User: The target is a regulatory protein from Actinomycetes, possibly just one domain of it: MTTPGDDEIVTWWGLVIEGYLATQDRLMGEIAERFGLAPAPFDILLRLVRTPGHRMPMTRLATEAALSSGGFTKVADRLVAAGLITRQPSPDDRRVTFACLTEHGREVAEKARQACAEILRRRVLEPLGPEASQALADAMRTLREVNGTS

The starting design is an 81-residue minibinder: STAELAAEFRKYFKPSQLRAFFDYFHFRVEEGQATREDIRRFRDLFLRVAAWVVDDLADEEERNLRKAVEIVNEIVDRLLG

In silico complex, binder last:
């Protein structure tokens, strides 16, 4: 393997951007059709259902979902209105408010998690195969570690 | 010119995945490497992703996204003639 030229490296990164966005578009379309969930509500429900206790500090959740404080508040309000989460003060630290799945929220989030896995098997695992899929995940983990702040 | 429109786009759109997508696309246009099909694909995907995120934005961010979409459409219209 030879060292790529400048235009080639820029093209490689462009393909990462385009491939991710195209895949995300398909995933979000199928999730919206099945569950009526927009991307941020879906991401939040997934994060909560995968967290032990099905709850998370609101500030951590906003950070992990990469939302501005105003955007996160808007999404959280919609999830509360839909009966999928509640806000609960932490018994251990009153300065902390948790976002907590309701029982209905847990059921929806679990089904959405299973659907997400099904869709990604069809749209990522099947076209790439298991080796390339794992290599992609490993590469993105490395880039996150090298370039991330946490 | 499309360069002036790109500079205006960047006033409304903070660094983000959509900003990175636009910057890559505009680089290809400036280098003469974007086919007409590439330009149509860019617009289609950009607009679909924008539609997915618009409901998740604070009101000011939503207004800025809508202005950025108008600019993208203008750039594409000029490029396709």
């Amino acid at each position: 393997m030879t060292t790529p030229g400048d235009d080639e490296i820029v093209t490689w990164w462009g393909l990462v951007i385009e491939g991710y966005l195209a895949t995300q578009d398909r995933l979000m379309g199928e999730i919206a059709e099945r569950f009526g969930l927009a991307p941020a509500p879906f991401d939040i429900l997934l994060r909560l259902v995968r967290t032990p206790g099905h709850r998370m500090p609101m500030t951590r959740l906003a950070t992990e979902a990469a939302l501005s404080s105003g955007g996160f508040t808007k999404v959280a309000d919609r999830l509360v209105a839909a009966g999928l989460i509640t806000r609960q003060p932490s018994p251990d630290d009153r300065r902390v408010t948790f976002a907590c799945l309701t029982e209905h929220g847990r059921e929806v989030a679990e089904k959405a998690r299973q659907a997400c896995a099904e869709i990604l098997r069809r749209r990522v695992l099947e076209p790439l195969g298991p080796e390339a899929s794992q290599a992609l995940a490993d590469a993105m983990r490395t880039l996150r570690e090298v370039n991330g702040t946490s | 010119s499309t360069a002036e429109l790109a500079a205006e786009f960047r006033k409304y759109f903070k660094p983000s995945q959509l900003r990175a997508f636009f910057d890559y696309f505009h680089f290809r246009v400036e280098e003469g490497q974007a086919t007409r099909e590439d330009i149509r694909r860019f617009r289609d995907l950009f607009l679909r992703v924008a539609a997915w995120v618009v409901d998740d934005l604070a009101d000011e961010e939503e207004r800025n996204l809508r202005k950025a979409v108008e600019i993208v459409n203008e750039i594409v219209d000029r490029l396709l003639g």

Where does it sit on the target?

Model: Binder helix 2 lies along the target helix bearing Val10, Gly14, Ile17 and Leu21. Helix 3 passes target Asp25 and reaches Ala40 and Arg78, while the following loop and helix 4 meet target Ser68, Gly70 and Lys74. All structures and binding changes here are computed predictions, not observations.

User: Does the W52R variant bind better or worse than the start?

Model: Better, by prediction, so it becomes the current lead. Binder Trp52 hydrogen-bonds to target Asp25 and rests against Met28, Gly29, Ala32 and Pro39. Arginine keeps Met28 and Pro39 and forms a salt bridge with Asp25, which probably outweighs the lost packing.

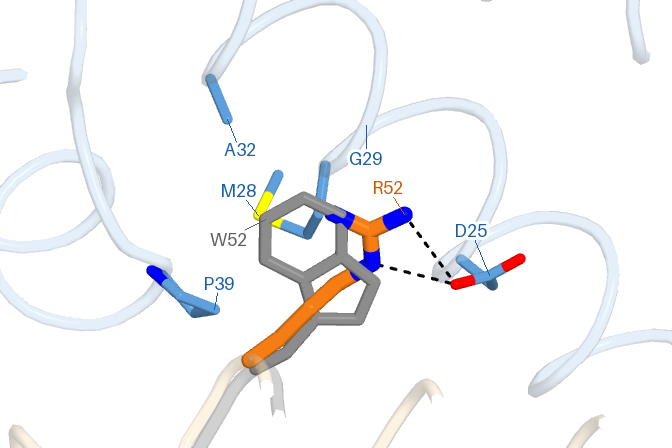
W52R beside target Asp25, Met28, Gly29, Ala32 and Pro39, with the old side chain gray, the new one orange and target residues blue. These views use one predicted model apiece and draw its polar contacts as dashes; the text goes by what most predictions agree on, which may be fewer bonds.

User: How does E31Y/D59I fare against the current lead?

Model: It is predicted to fare about equally, and the lead stays. Binder Glu31 sits near the similarly charged target Asp7, and binder Asp59 grazes target Lys74. Neither replacement makes a lasting contact, so a likely repulsion goes but nothing takes its place.

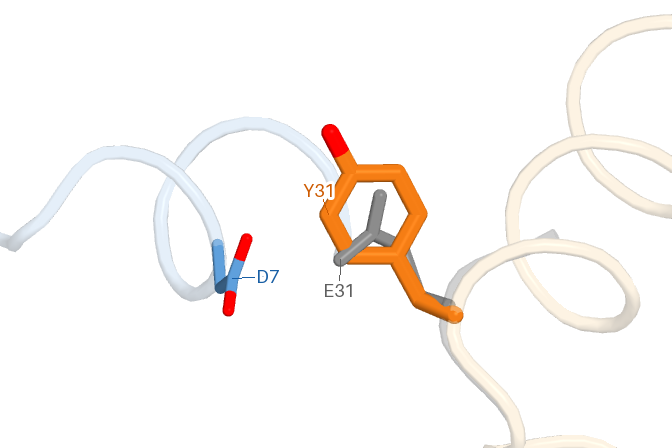
E31Y beside target Asp7.

User: F21L/R52E: keep or toss?

Model: Toss; predicted binding worsens. The variant cannot be placed reliably on the target, so its contacts are unknown. Glutamate would plausibly repel target Asp25, and leucine may cover target Ile17, Glu18 and Leu21 less well than phenylalanine, but the trial does not separate these effects.

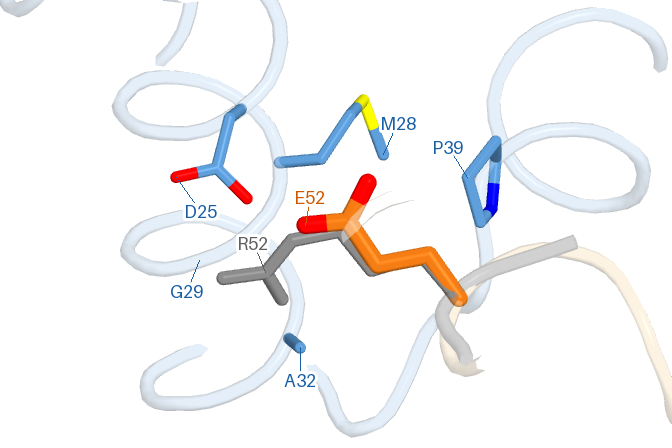
R52E with target Asp25, Met28, Gly29, Ala32 and Pro39.

User: I'm deciding whether to order Q17P/F21Y. Is it better or worse?

Model: Far better in predicted binding, and it becomes the lead. Binder Pro17 still leans on target Tyr20, without glutamine's hydrogen bond, and binder Tyr21 covers the same residues as phenylalanine. These contacts don't explain so large a gain. Proline may steady the beginning of helix 2, and tyrosine's hydroxyl may suit target Glu18, but neither mutation can be credited alone.

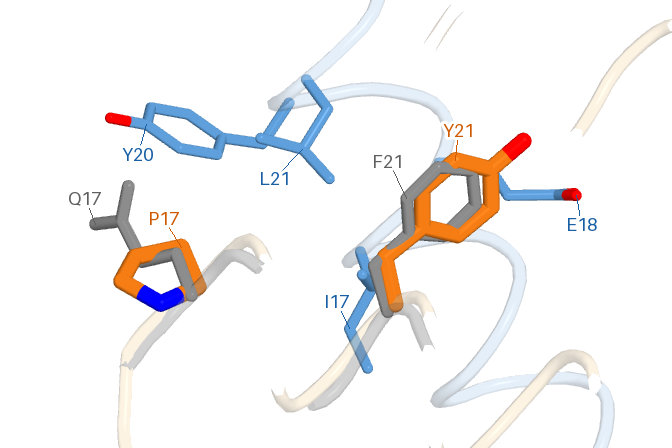
Q17P/F21Y with target Ile17, Glu18, Tyr20 and Leu21.

User: How does R78E on the binder compare?

Model: It comes out about level in the predictions and is not carried forward. This helix 4 position has no stable contact with the target as either arginine or glutamate, which probably explains why reversing its charge matters little.

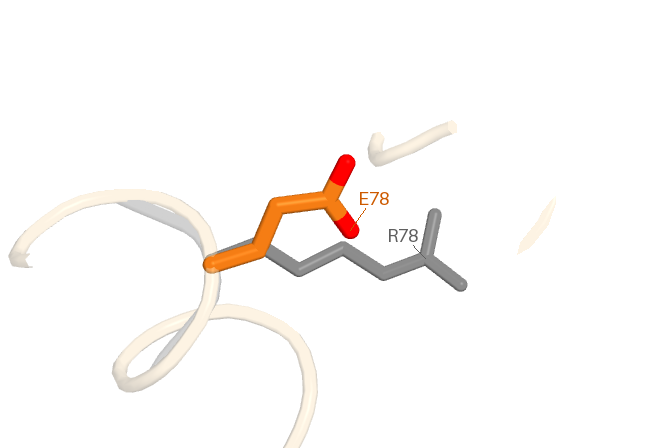
R78E on the binder, with no target residue near enough to draw.

User: Keep or toss P17A/L18F?

Model: Toss; modelled binding falls sharply. Binder Ala17 still touches target Tyr20, and binder Phe18 reaches target Leu21, whereas the original leucine has no regular partner on the target. The added contact doesn't explain the loss. Proline's rigidity may be missed, or the bulky ring may disturb how helix 2 sits.

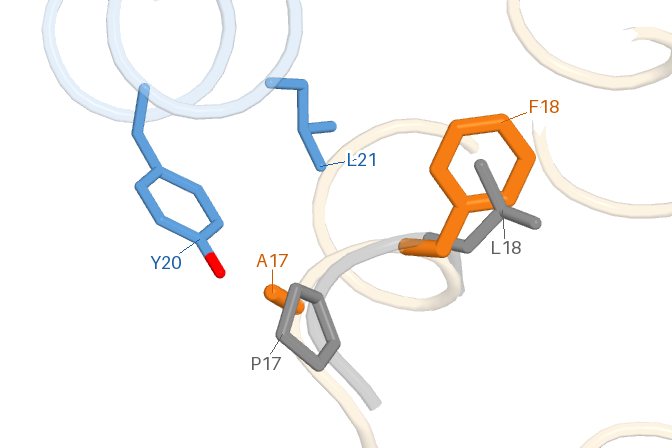
P17A/L18F with target Tyr20 and Leu21.

User: Does E61Q bind better or worse than the current lead?

Model: Worse; binding is expected to drop, so Glu61 stays. From binder helix 4 it hydrogen-bonds to Ser68 in a target loop, which glutamine only brushes. The charged carboxylate is probably the better acceptor for that hydroxyl.

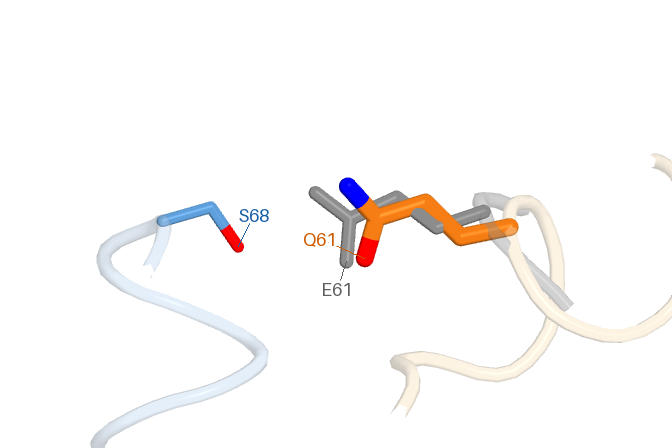
E61Q beside target Ser68.

User: How does A58D fare?

Model: About equally, by prediction, so the lead is unchanged. In the binder loop, Asp58 keeps alanine's contact with target Gly70 and adds a hydrogen bond to Ser68. However, the salt bridge from binder Glu62 to target Lys74 disappears, and the gain and loss may cancel.

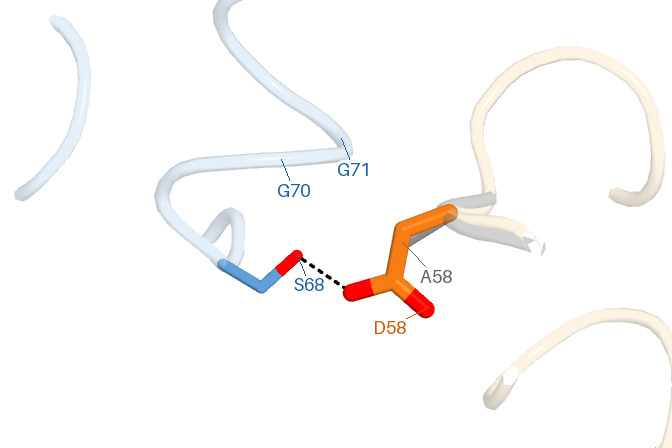
A58D with target Ser68, Gly70 and Gly71.

User: Y24H: keep or toss, binding-wise?

Model: Either; computed binding hardly changes, and the lead retains Tyr24. This helix 2 residue lies against target Gly14 and Glu18, while histidine keeps only Gly14. Glycine leaves the target's helix backbone exposed, and either flat ring may cover it adequately.

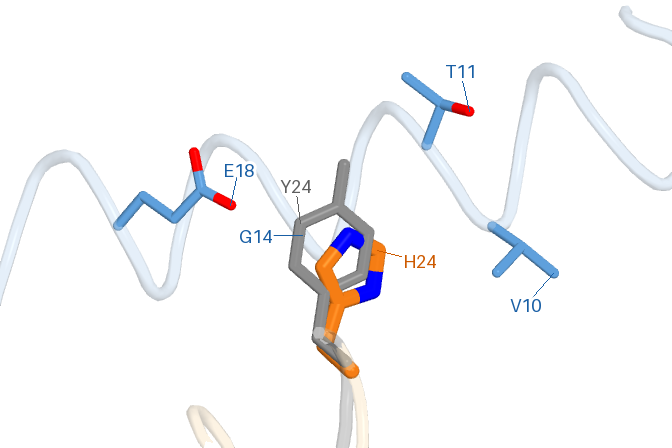
Y24H with target Val10, Thr11, Gly14 and Glu18.

User: Would Y24K/L57W bind better or worse?

Model: Far worse, the predictions say, so it is dropped. Binder Lys24 still meets target Gly14 and Glu18, but binder Phe27 loses touch with target Val10. In the binder loop, Trp57 preserves leucine's backbone hydrogen bond to target Lys74. Losing the ring at position 24 may loosen helix 2, although the tryptophan's bulk could also be responsible.

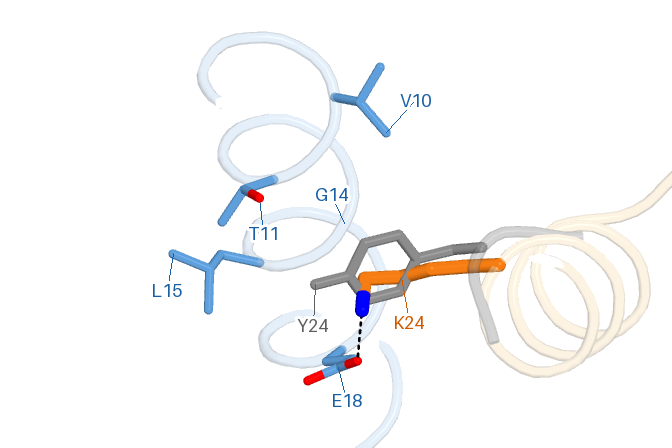
Y24K with target Val10, Thr11, Gly14, Leu15 and Glu18.

User: How does E31R fare?

Model: It fares better in the predictions and becomes the lead. Where binder Glu31 puts a negative charge near target Asp7, arginine lies against that aspartate and forms a salt bridge. Binder Tyr24 also gains contact with target Thr11. Since the earlier variant containing neutral Tyr31 is level with its lead, the benefit seems to need attraction as well as relief from repulsion.

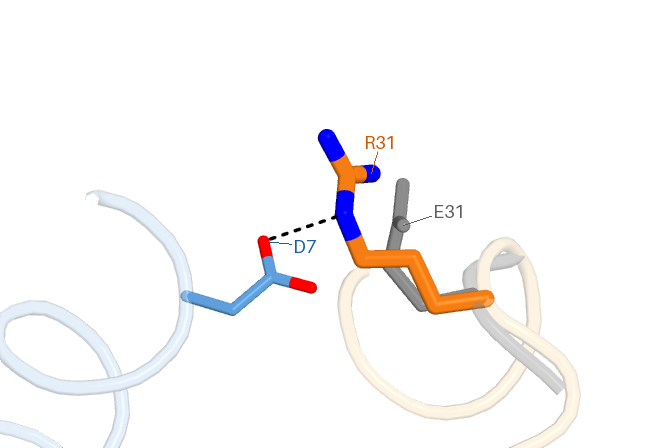
E31R beside target Asp7.

User: Should I keep or toss Y21V?

Model: Toss; predicted binding is much weaker. Binder Tyr21 spans target Ile17, Glu18 and Leu21, and valine no longer reaches Glu18. Its short, branched side chain probably fills this patch poorly, and it is also less suited to a helix.

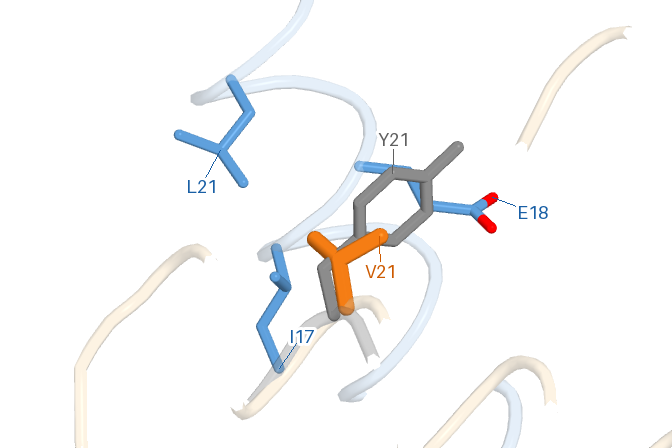
Y21V with target Ile17, Glu18 and Leu21.

User: Is Y21N better or worse than the current lead?

Model: Worse; modelled binding drops, so Tyr21 stays. Asparagine touches only target Leu21, and binder Glu62 loses its salt bridge to target Lys74. This again suggests that the patch suits a large ring, though the contacts don't explain why valine, which keeps more of them, suffers more.

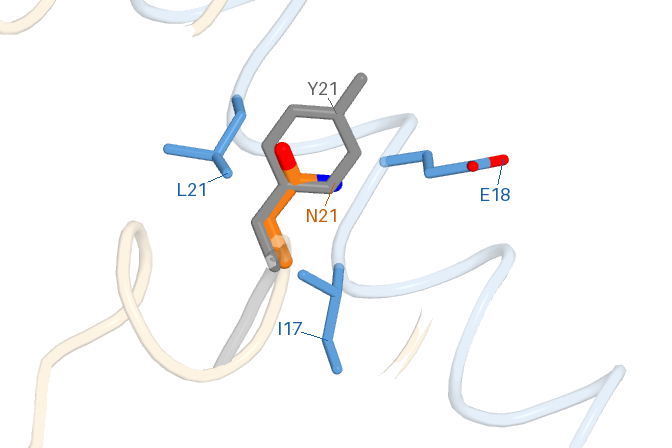
Y21N with target Ile17, Glu18 and Leu21.

User: How does V54N/A58N do?

Model: It does worse, by prediction, and is set aside. Binder Asn54 loses valine's faint contact with target Lys74, and binder Asn58 trades packing against target Gly70 for a hydrogen bond to Ser68. Binder Arg41 gains a salt bridge to target Glu18, but binder Tyr24 and Glu62 part from target Glu18 and Lys74, respectively. The losses may outweigh the gains, and either mutation could cause them.

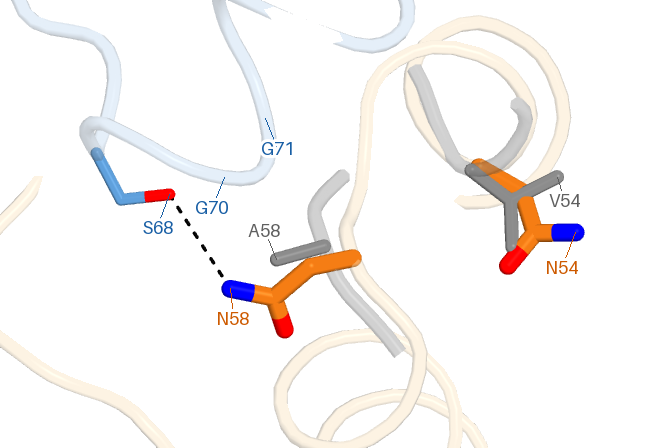
V54N/A58N with target Ser68, Gly70 and Gly71.

User: F13M/V54I: keep or toss?

Model: Keep; predicted binding improves, making this the lead. Binder loop position 13 has no persistent target contact before or after, and Ile54 gives up valine's light touch on target Lys74. The other changes center on target Glu18, which gains a hydrogen bond from binder Tyr21 and a salt bridge from binder Arg41 while losing binder Tyr24. Repacking within the binder may be the cause, but neither mutation is tested alone.

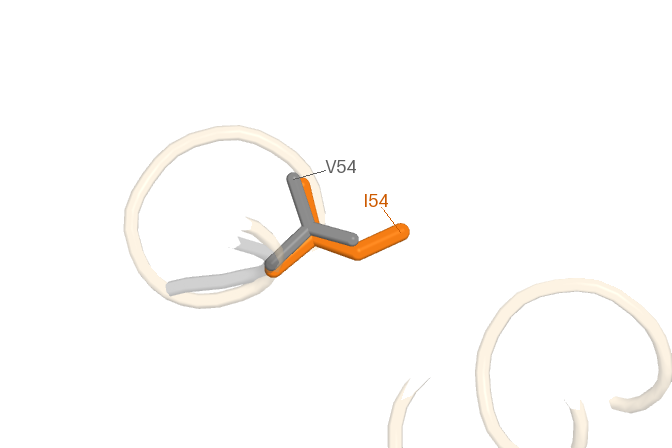
V54I on the binder, with no target residue near enough to draw.

User: Does P17L bind better or worse?

Model: Neither; expected binding is about the same, and Pro17 stays. Leucine keeps the contact with target Tyr20 and adds target Leu21. Extra hydrophobic contact may offset lost rigidity, so proline does not appear essential.

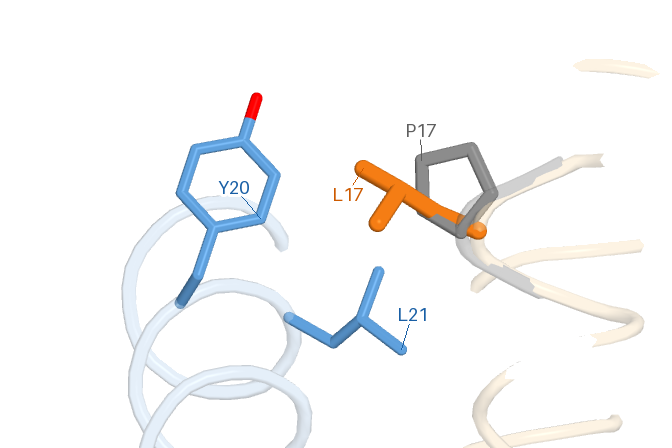
P17L with target Tyr20 and Leu21.

User: Which design ranks best overall?

Model: The one carrying F13M/Q17P/F21Y/E31R/W52R/V54I. It is predicted to bind far better than the start, and its interface is modelled with confidence. Its sequence is: STAELAAEFRKYMKPSPLRAYFDYFHFRVERGQATREDIRRFRDLFLRVAARVIDDLADEEERNLRKAVEIVNEIVDRLLG

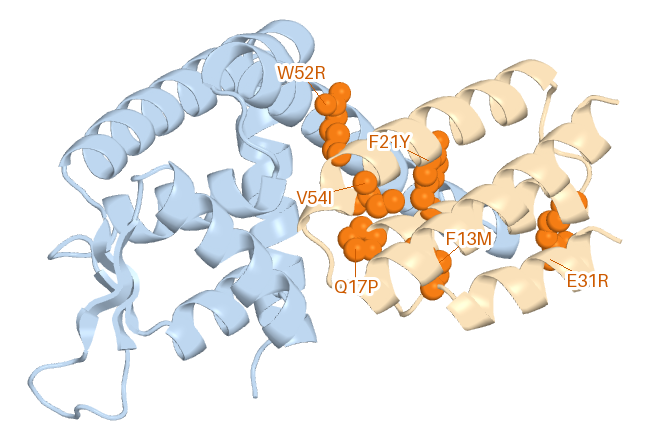
The whole final complex, with the target pale blue, the binder pale orange and side chains that differ from the start as orange spheres.

User: What does this target want from a binder?

Model: The predictions favor positive charges facing the acidic residues along the target's helix: binder Arg31 at Asp7, Arg41 at Glu18, and Arg48 and Arg52 at Asp25. They also favor rings on binder helix 2, with Tyr21 across target Ile17, Glu18 and Leu21, and tyrosine or histidine at 24 over target Gly14. Proline or leucine at binder position 17 suits target Tyr20. Binder Phe27 and Leu45 add hydrophobic packing, though neither is varied.

At the other end of the site, the predictions favor an acid, binder Glu61, at target Ser68. Binder Asp56 and Glu62, also never varied, pair with target Arg78 and Lys74.

They disfavor small side chains at binder position 21, an acid facing target Asp7 and probably one facing Asp25. P17A/L18F, Y24K/L57W and V54N/A58N are disfavored as pairs. An added contact is not enough to improve predicted binding, so judge each mutation by what happens across the whole interface.